User: How can a small helical protein grip a surface that mixes charged side chains with nonpolar patches? The target is a VOC domain-containing protein.

Target: MILGVDHVQITIPKGAEEEGKSFYCDILGLKEVEKPDSLKGRGGFWLEAGSLQVHVGTEEGFDRLSTKAHVAYQVEDISFWRDRLSENKIEIFDSVPIPGFERFEFRDPFGNRVEMIQEIK

Starting minibinder: SLEEQLDLLRRAAFEQLREDSRGLDRPRRSFARSRLGAALFRVEKALESGSATREEIVEEFRQAMARMERVVGQEGVFRGVAEVFEARLALLQ

Structure prediction before any mutation:
Amino acid sequence: MILGVDHVQITIPKGAEEEGKSFYCDILGLKEVEKPDSLKGRGGFWLEAGSLQVHVGTEEGFDRLSTKAHVAYQVEDISFWRDRLSENKIEIFDSVPIPGFERFEFRDPFGNRVEMIQEIK
Amino acid sequence: SLEEQLDLLRRAAFEQLREDSRGLDRPRRSFARSRLGAALFRVEKALESGSATREEIVEEFRQAMARMERVVGQEGVFRGVAEVFEARLALLQ
């Protein structure tokens, strides 16, 4: 029996870890967690997002602007996030509506699609 | 005023970006526009706070442009934007 999702992985360019942490930790408020010693190296970092982890790896040659793949983060107050992203000059685009939810998308500094979603009812 | 000079710098940078990104597809043009706005915002904050030297600001902006080029997959494409930025920044008092 599958019990759930343990983590998701996204990638950023090699050497972009500091900008990645500035975005995901400082702007999005995710908490960095320590990687196990066996996986410690110079590449990537791990984040906590509620009960899941987001593993940020490094990858060259990936065209992030052409894929539909993305992570959707559940948020408590989607209006707050619209304002915070606008304050940081991050362009937001709306997605096709899902009844009972409010959601929007944006891109991280490396072109990854990111979605934020909140159940309204 | 500094606000007026920064507005002129922003306008010049975006005008140059529009020129330099003419050959890019729509997702790349949209991404570049968004990232330029974010980079200029950081420059404005640094100038207003006095938290960085002009050399540090120029270097950070150059690195932001190089990262944009890497993401859109076209080295050197935003050199004109960087040149406009540096020229306009040098005119600020």
């Amino acid at each position: 029996m599958i019990l759930g999702v343990d983590h998701v992985q996204i990638t950023i360019p090699k050497g972009a870890e500091e900008e990645g942490k500035s975005f995901y930790c400082d702007i999005l408020g995710l908490k960095e967690v320590e990687k196990p010693d066996s996986l410690k190296g110079r590449g990537g970092f791990w984040l906590e997002a509620g009960s899941l982890q987001v593993h940020v790896g490094t990858e060259e040659g990936f065209d992030r602007l052409s894929t539909k793949a993305h992570v959707a983060y559940q948020v408590e107050d989607i209006s707050f996030w619209r304002d915070r992203l606008s304050e940081n000059k991050i362009e937001i685009f709306d997605s096709v509506p899902i009844p009972g939810f409010e959601r929007f998308e944006f891109r991280d500094p490396f072109g990854n699609r990111v979605e934020m979603i909140q159940e309204i009812k | 005023s500094l606000e007026e000079q920064l507005d002129l710098l922003r306008r010049a940078a975006f005008e140059q970006l529009r020129e330099d990104s003419r050959g890019l597809d729509r997702p790349r043009r949209s991404f570049a526009r968004s990232r330029l706005g974010a980079a200029l915002f950081r420059v404005e904050k640094a100038l207003e706070s006095g938290s960085a030297t002009r050399e540090e600001i120029v270097e950070e902006f150059r690195q932001a442009m190089a990262r944009m080029e890497r993401v859109v997959g076209q080295e050197g494409v935003f050199r004109g934007v960087a040149e406009v930025f540096e020229a306009r920044l040098a005119l600020l008092q």

Model: It has to cover nonpolar atoms while leaving charges either paired or exposed to water. All structures and outcomes here are computed, not measured. Mutations are in the binder, mostly on its second helix, and each design is compared with the template, the best design so far.

User: Ser34 grazes target Lys89, Ile90 and Glu91, and Ala38 grazes target Asn88 and Lys89. How would S34D with A38K fare?

Model: Likely worse than the starting template. No reliable pose emerges. Aspartate may repel target Glu91, or lysine target Lys89, but the effects can't be separated.

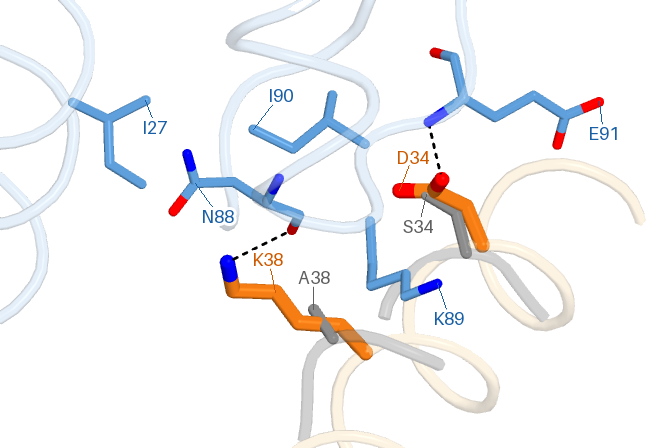
S34D and A38K near target Asn88, Lys89, Ile90 and Glu91, with old side chains gray, new ones orange and target residues blue. Dashes in these pictures mark polar contacts in a single prediction; a bond that most other predictions lack is treated as absent in the text.

User: Phe31 lies against target Leu65, Arg107, Pro109, Phe110 and Gly111, while Gly37 brushes target Lys89. Is F31W with G37L better or worse?

Model: Worse, by prediction. Tryptophan keeps those partners and hydrogen-bonds to the backbone of target Asp108, and leucine rests on Lys89. The contacts don't explain the decline, though either larger side chain might fit awkwardly.

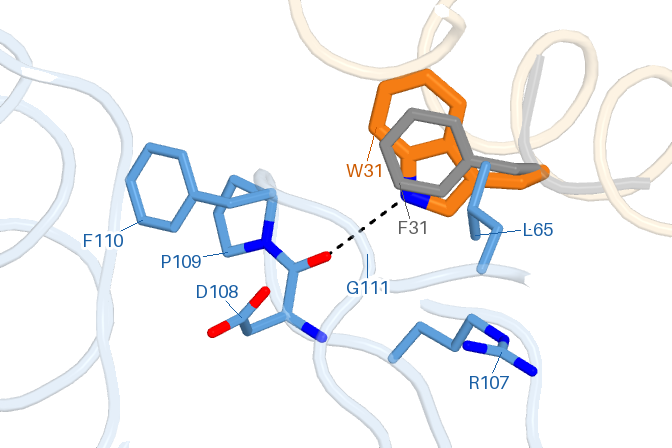
F31W beside target Leu65 and Arg107 through Gly111.

User: What does G37S alone do to that faint contact with target Lys89, and to binding?

Model: Predicted strength is about unchanged. Serine also just brushes Lys89, apparently adding little. The template stays.

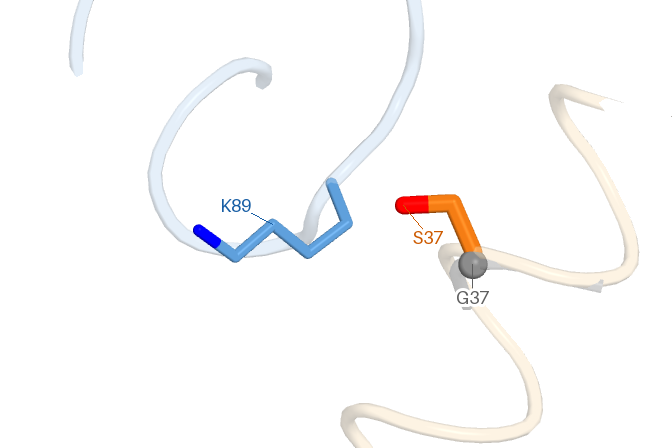
G37S beside target Lys89.

User: Pro27 grazes target Leu65, and Arg67, on the third helix, packs against target Glu19 and forms a salt bridge with it. How would P27Y with R67K fare?

Model: Likely far worse, with no dependable pose. Lysine keeps the charge but lacks arginine's reach and broad hydrogen-bonding tip. The bulky tyrosine could also be responsible.

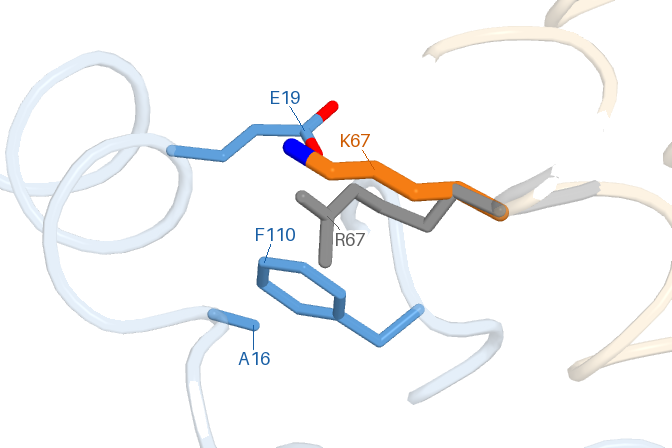
R67K overlaid on the template's pose, near target Ala16, Glu19 and Phe110.

User: Arg28 forms a salt bridge with target Asp63, as Arg67 does with target Glu19. Does R28F with R67G help or hurt?

Model: It is predicted to hurt badly, and the binder can't be placed with confidence. Neither replacement can pair with an acid, and glycine may also loosen the helix.

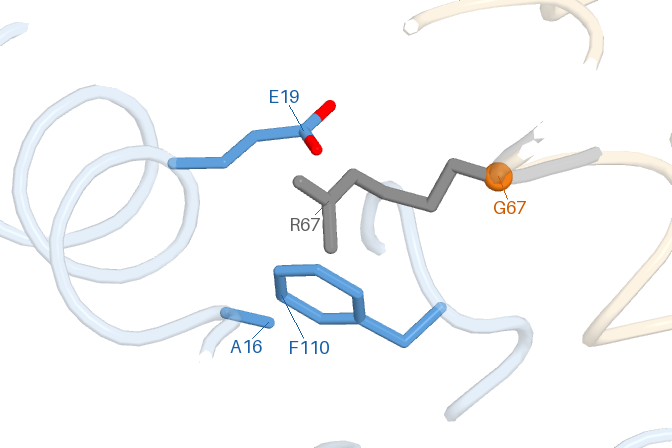
R67G overlaid on the template's pose, near target Ala16, Glu19 and Phe110.

User: Ala38 hardly reaches target Asn88 and Lys89. What is the impact of A38V alone?

Model: Predicted binding strength increases. Valine packs against target Lys89 and Ile90, and binder Phe41 gains contact with target Asn88. The two extra methyl groups probably fill spare room. This design becomes the template.

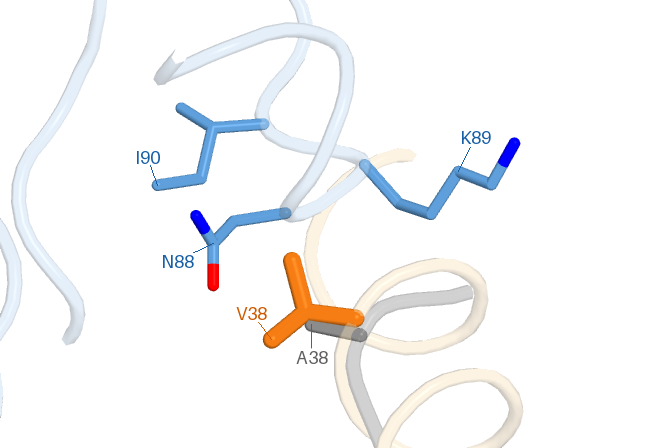
A38V beside target Asn88, Lys89 and Ile90.

User: Phe31 covers the patch around target Phe110, while Arg42 has no steady partner. How would F31L with R42E compare?

Model: Likely far worse, without a trustworthy pose. Leucine may cover the patch less well than a flat ring, and the charge reversal could be unwelcome near an acidic surface.

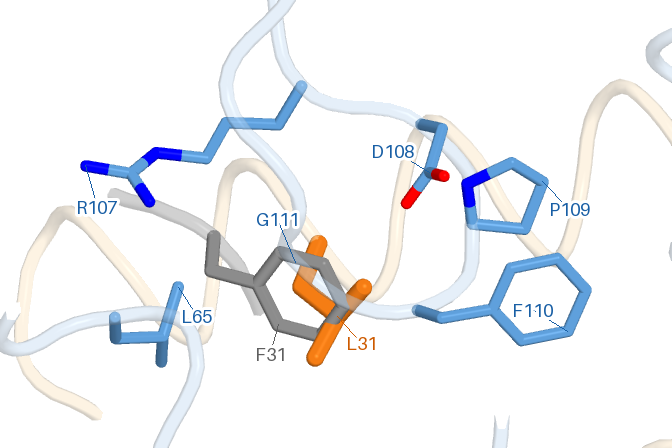
F31L beside target Leu65 and Arg107 through Gly111.

User: Pro27 only skims target Leu65. Is P27E better or worse?

Model: Neither; computed binding looks about equal. Glutamate forms a salt bridge with target Arg107, but binder Arg33 loses its bridge to target Glu91. The two may cancel, and the template stays.

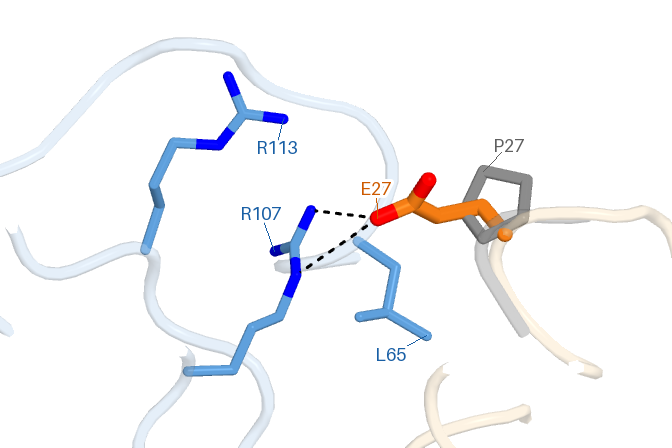
P27E near target Leu65, Arg107 and Arg113.

User: Val38 sits against target Lys89 and Ile90, and Phe41 against target Glu87, Asn88 and Lys89. What is the effect of V38R with F41V?

Model: Predicted strength falls sharply. Arg38 hydrogen-bonds to Asn88 but loses Ile90, and Val41 reaches only Lys89. New hydrogen bonds, including ones from binder Ser30 and Ser34, apparently can't replace the lost packing.

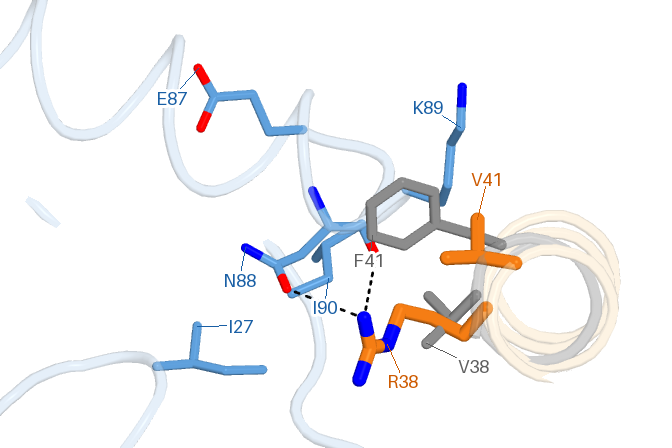
V38R and F41V near target Ile27 and Glu87 through Ile90.

User: Suppose the binder carries P27M and F41E, replacing the proline near target Leu65 and the ring on target Glu87, Asn88 and Lys89. How would it fare?

Model: Likely far worse. Methionine rests on target Arg107, but Glu41 keeps only Lys89, and binder Val38 loses target Ile90. Losing the ring is a plausible cause, though it isn't isolated.

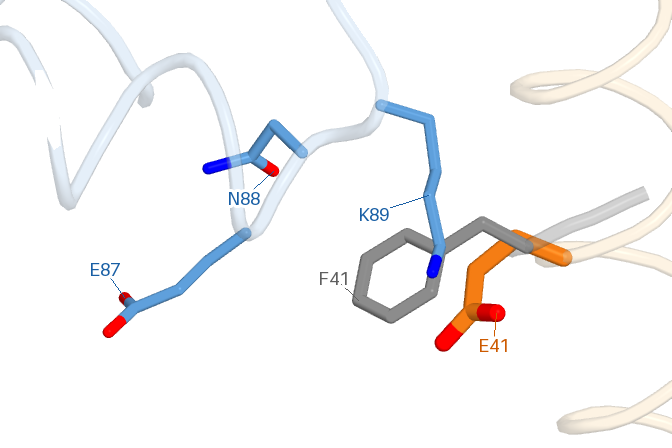
F41E beside target Glu87, Asn88 and Lys89.

User: Ser30 makes slight contact with target Glu91. Does S30P leave binding better or worse?

Model: Worse, as modelled. Proline packs against target Glu91 and Arg107, but contacts vanish elsewhere, including binder Arg33's salt bridge and binder Phe41's hold on target Asn88. Lacking a backbone NH, proline may distort the helix.

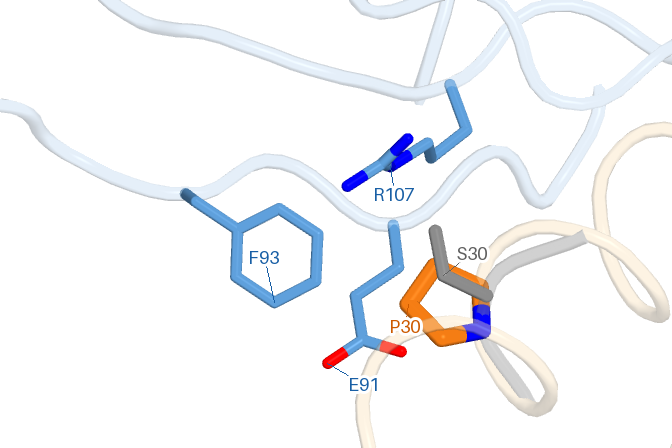
S30P near target Glu91, Phe93 and Arg107, with the old binder overlaid on the new pose.

User: Arg35 pairs with target Glu19 and leans on target Pro109. What does R35L do?

Model: Predicted strength drops steeply. Leucine packs against target Pro109 and Phe110, but the pose shifts. The salt bridges from binder positions 28, 33 and 35 disappear, and binder Phe31 loses Pro109. Leucine's branched bulk may suit this spot poorly.

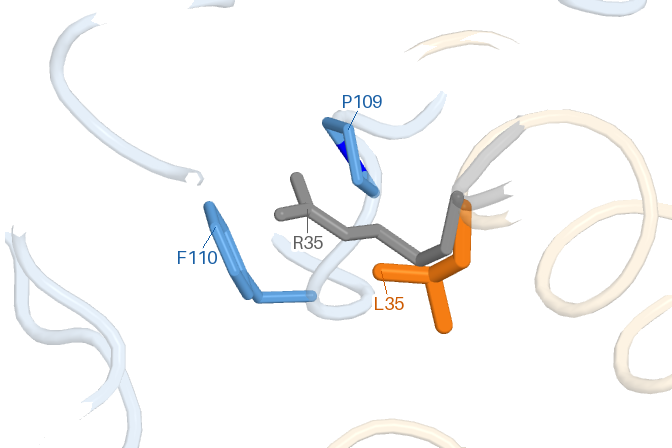
R35L beside target Pro109 and Phe110, with the old binder overlaid on the new pose.

User: How would R35D with F41L fare, replacing that arginine and the ring on target Glu87, Asn88 and Lys89?

Model: Likely far worse, and no convincing pose appears. Aspartate may repel target Glu19, while leucine offers less packing surface. Either could matter.

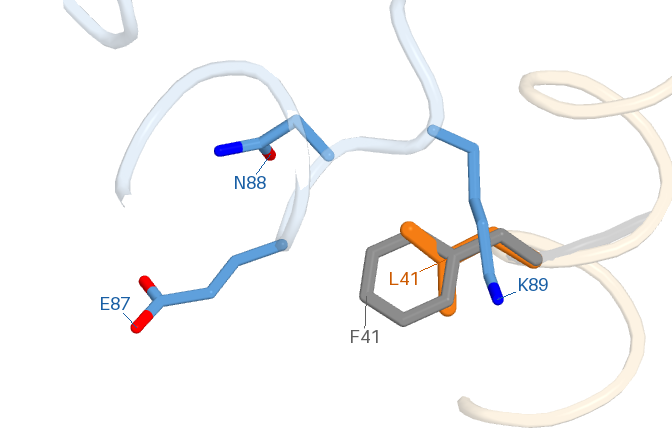
F41L beside target Glu87, Asn88 and Lys89.

User: Arg33 forms a salt bridge with target Glu91, and Arg35 with target Glu19. Is R33Q with R35S better or worse?

Model: Far better, by prediction, making this the new template. Gln33 hydrogen-bonds to the backbone of target Lys89, and Ser35 rests on target Pro109. The pose shifts: binder Arg26 and Ser30 engage Glu91, and binder Phe14 meets Lys89, while binder Arg28 loses target Asp63.

Neither replaced salt bridge is essential, then. Small serine may let the helix settle where leucine could not, though the credit belongs to both mutations together.

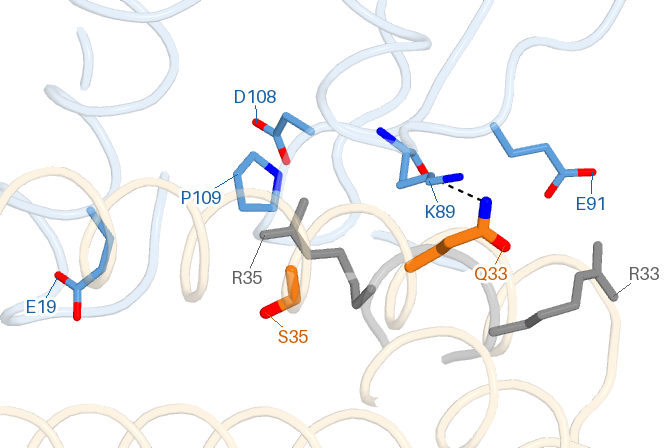
R35S and R33Q near target Glu19, Lys89, Glu91, Asp108 and Pro109.

User: Ser34 now packs against target Ile90 and hydrogen-bonds to the backbone of target Arg107. What is the impact of S34T?

Model: Predicted strength is essentially unaffected. Threonine keeps both interactions, probably the ones that matter, and adds packing with target Phe23, Arg107, Asp108 and Pro109 without clear benefit. Ser34 stays.

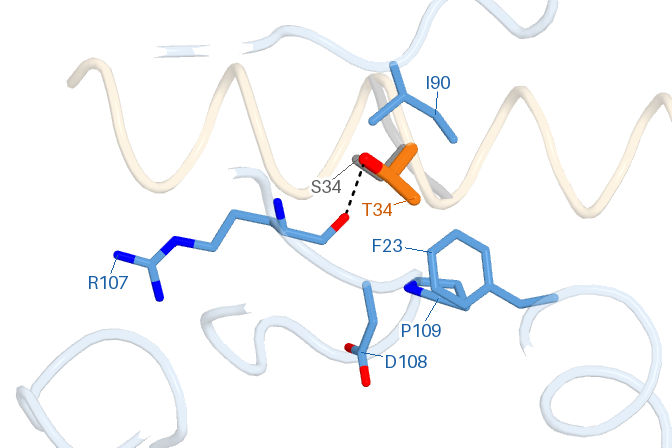
T34 replacing serine beside target Phe23, Ile90, Arg107, Asp108 and Pro109.

User: Arg10, on the first helix, hydrogen-bonds to the backbone of target Glu87. How would R10Q fare?

Model: Likely on par with the template, which stays. Glutamine finds no lasting partner, suggesting that this bond contributes little.

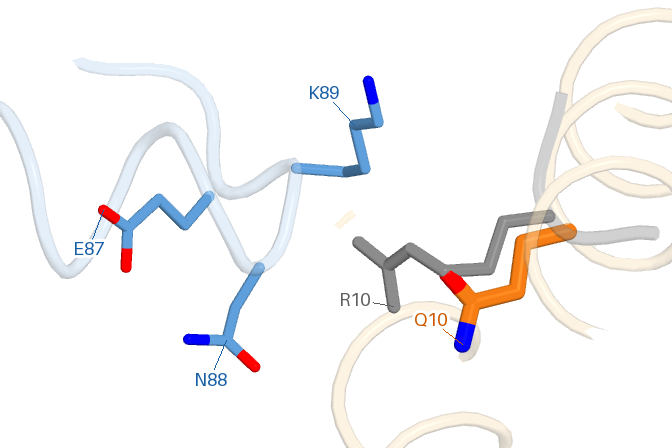
R10Q near target Glu87, Asn88 and Lys89.

User: Arg11 has no steady partner, and Ser30 hydrogen-bonds to target Glu91. Does R11D with S30A help or hurt?

Model: Neither, in the prediction, so neither is kept. Aspartate grazes target Lys89, and alanine packs against target Phe93, perhaps offsetting the lost bond. Unlike proline, alanine sits comfortably in a helix.

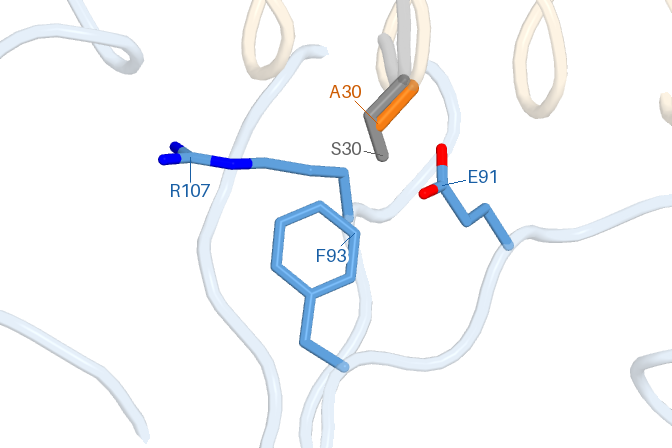
S30A near target Glu91, Phe93 and Arg107.

User: Arg42 now lies along target Glu18, Glu19 and Ser22, hydrogen-bonding to Ser22 and the Glu18 backbone. Arg67 still pairs with Glu19. What do R42N and R67K do together?

Model: Predicted strength decreases greatly. Asparagine keeps only the Ser22 bond, lysine has no steady contact, and binder Gln33 and Ser35 lose their partners. This acidic helix probably favors arginine's reach, though the two losses can't be ranked.

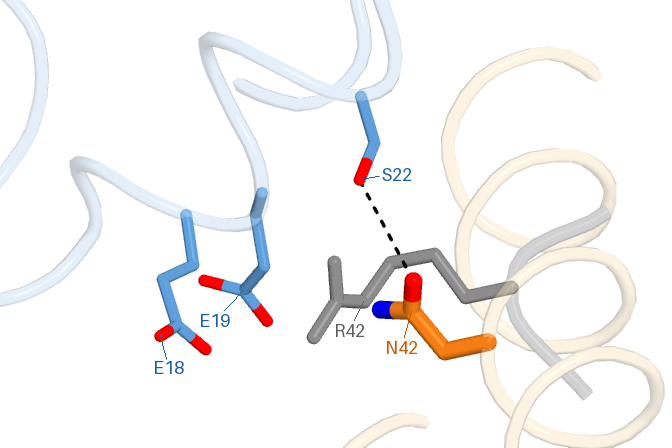
R42N beside target Glu18, Glu19 and Ser22.

User: Which design is best overall?

Model: The one carrying A38V, R33Q and R35S. It is predicted to bind far better than the start, with a confidently modelled interface.

Its sequence: SLEEQLDLLRRAAFEQLREDSRGLDRPRRSFAQSSLGVALFRVEKALESGSATREEIVEEFRQAMARMERVVGQEGVFRGVAEVFEARLALLQ

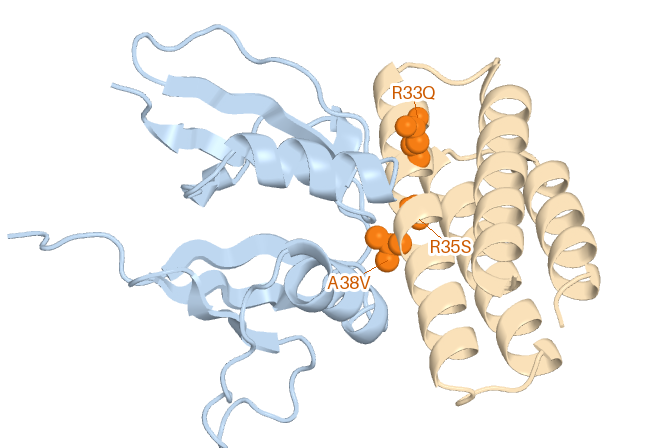
The final complex, with the target pale blue, the binder pale orange and side chains that differ from the start as orange spheres.

User: What does this target want from a binder?

Model: The predictions favor a nonpolar face along the second helix. Binder Phe31 covers target Leu65, Pro109, Phe110 and Gly111. In the final pose, binder Val38 meets target Phe23 and Pro109, and binder Phe41 meets target Ser22, Asp26 and Ile27.

Between them, the predictions favor small polar side chains: serine or threonine at 34 to bond with the target backbone, and serine at 35 together with glutamine at 33. Arginines at 42 and 67 suit the acidic helix around target Glu19. Binder positions 10, 11 and 37 tolerate some change.

They disfavor proline at 30 and leucine at 35. Designs that replace Phe31, Phe41, Arg42 or Arg67, or put a charge at 34 or 38, also fare worse, although each of those changes comes with a second mutation. Overall, the predictions favor a close fit over simply adding contacts or salt bridges.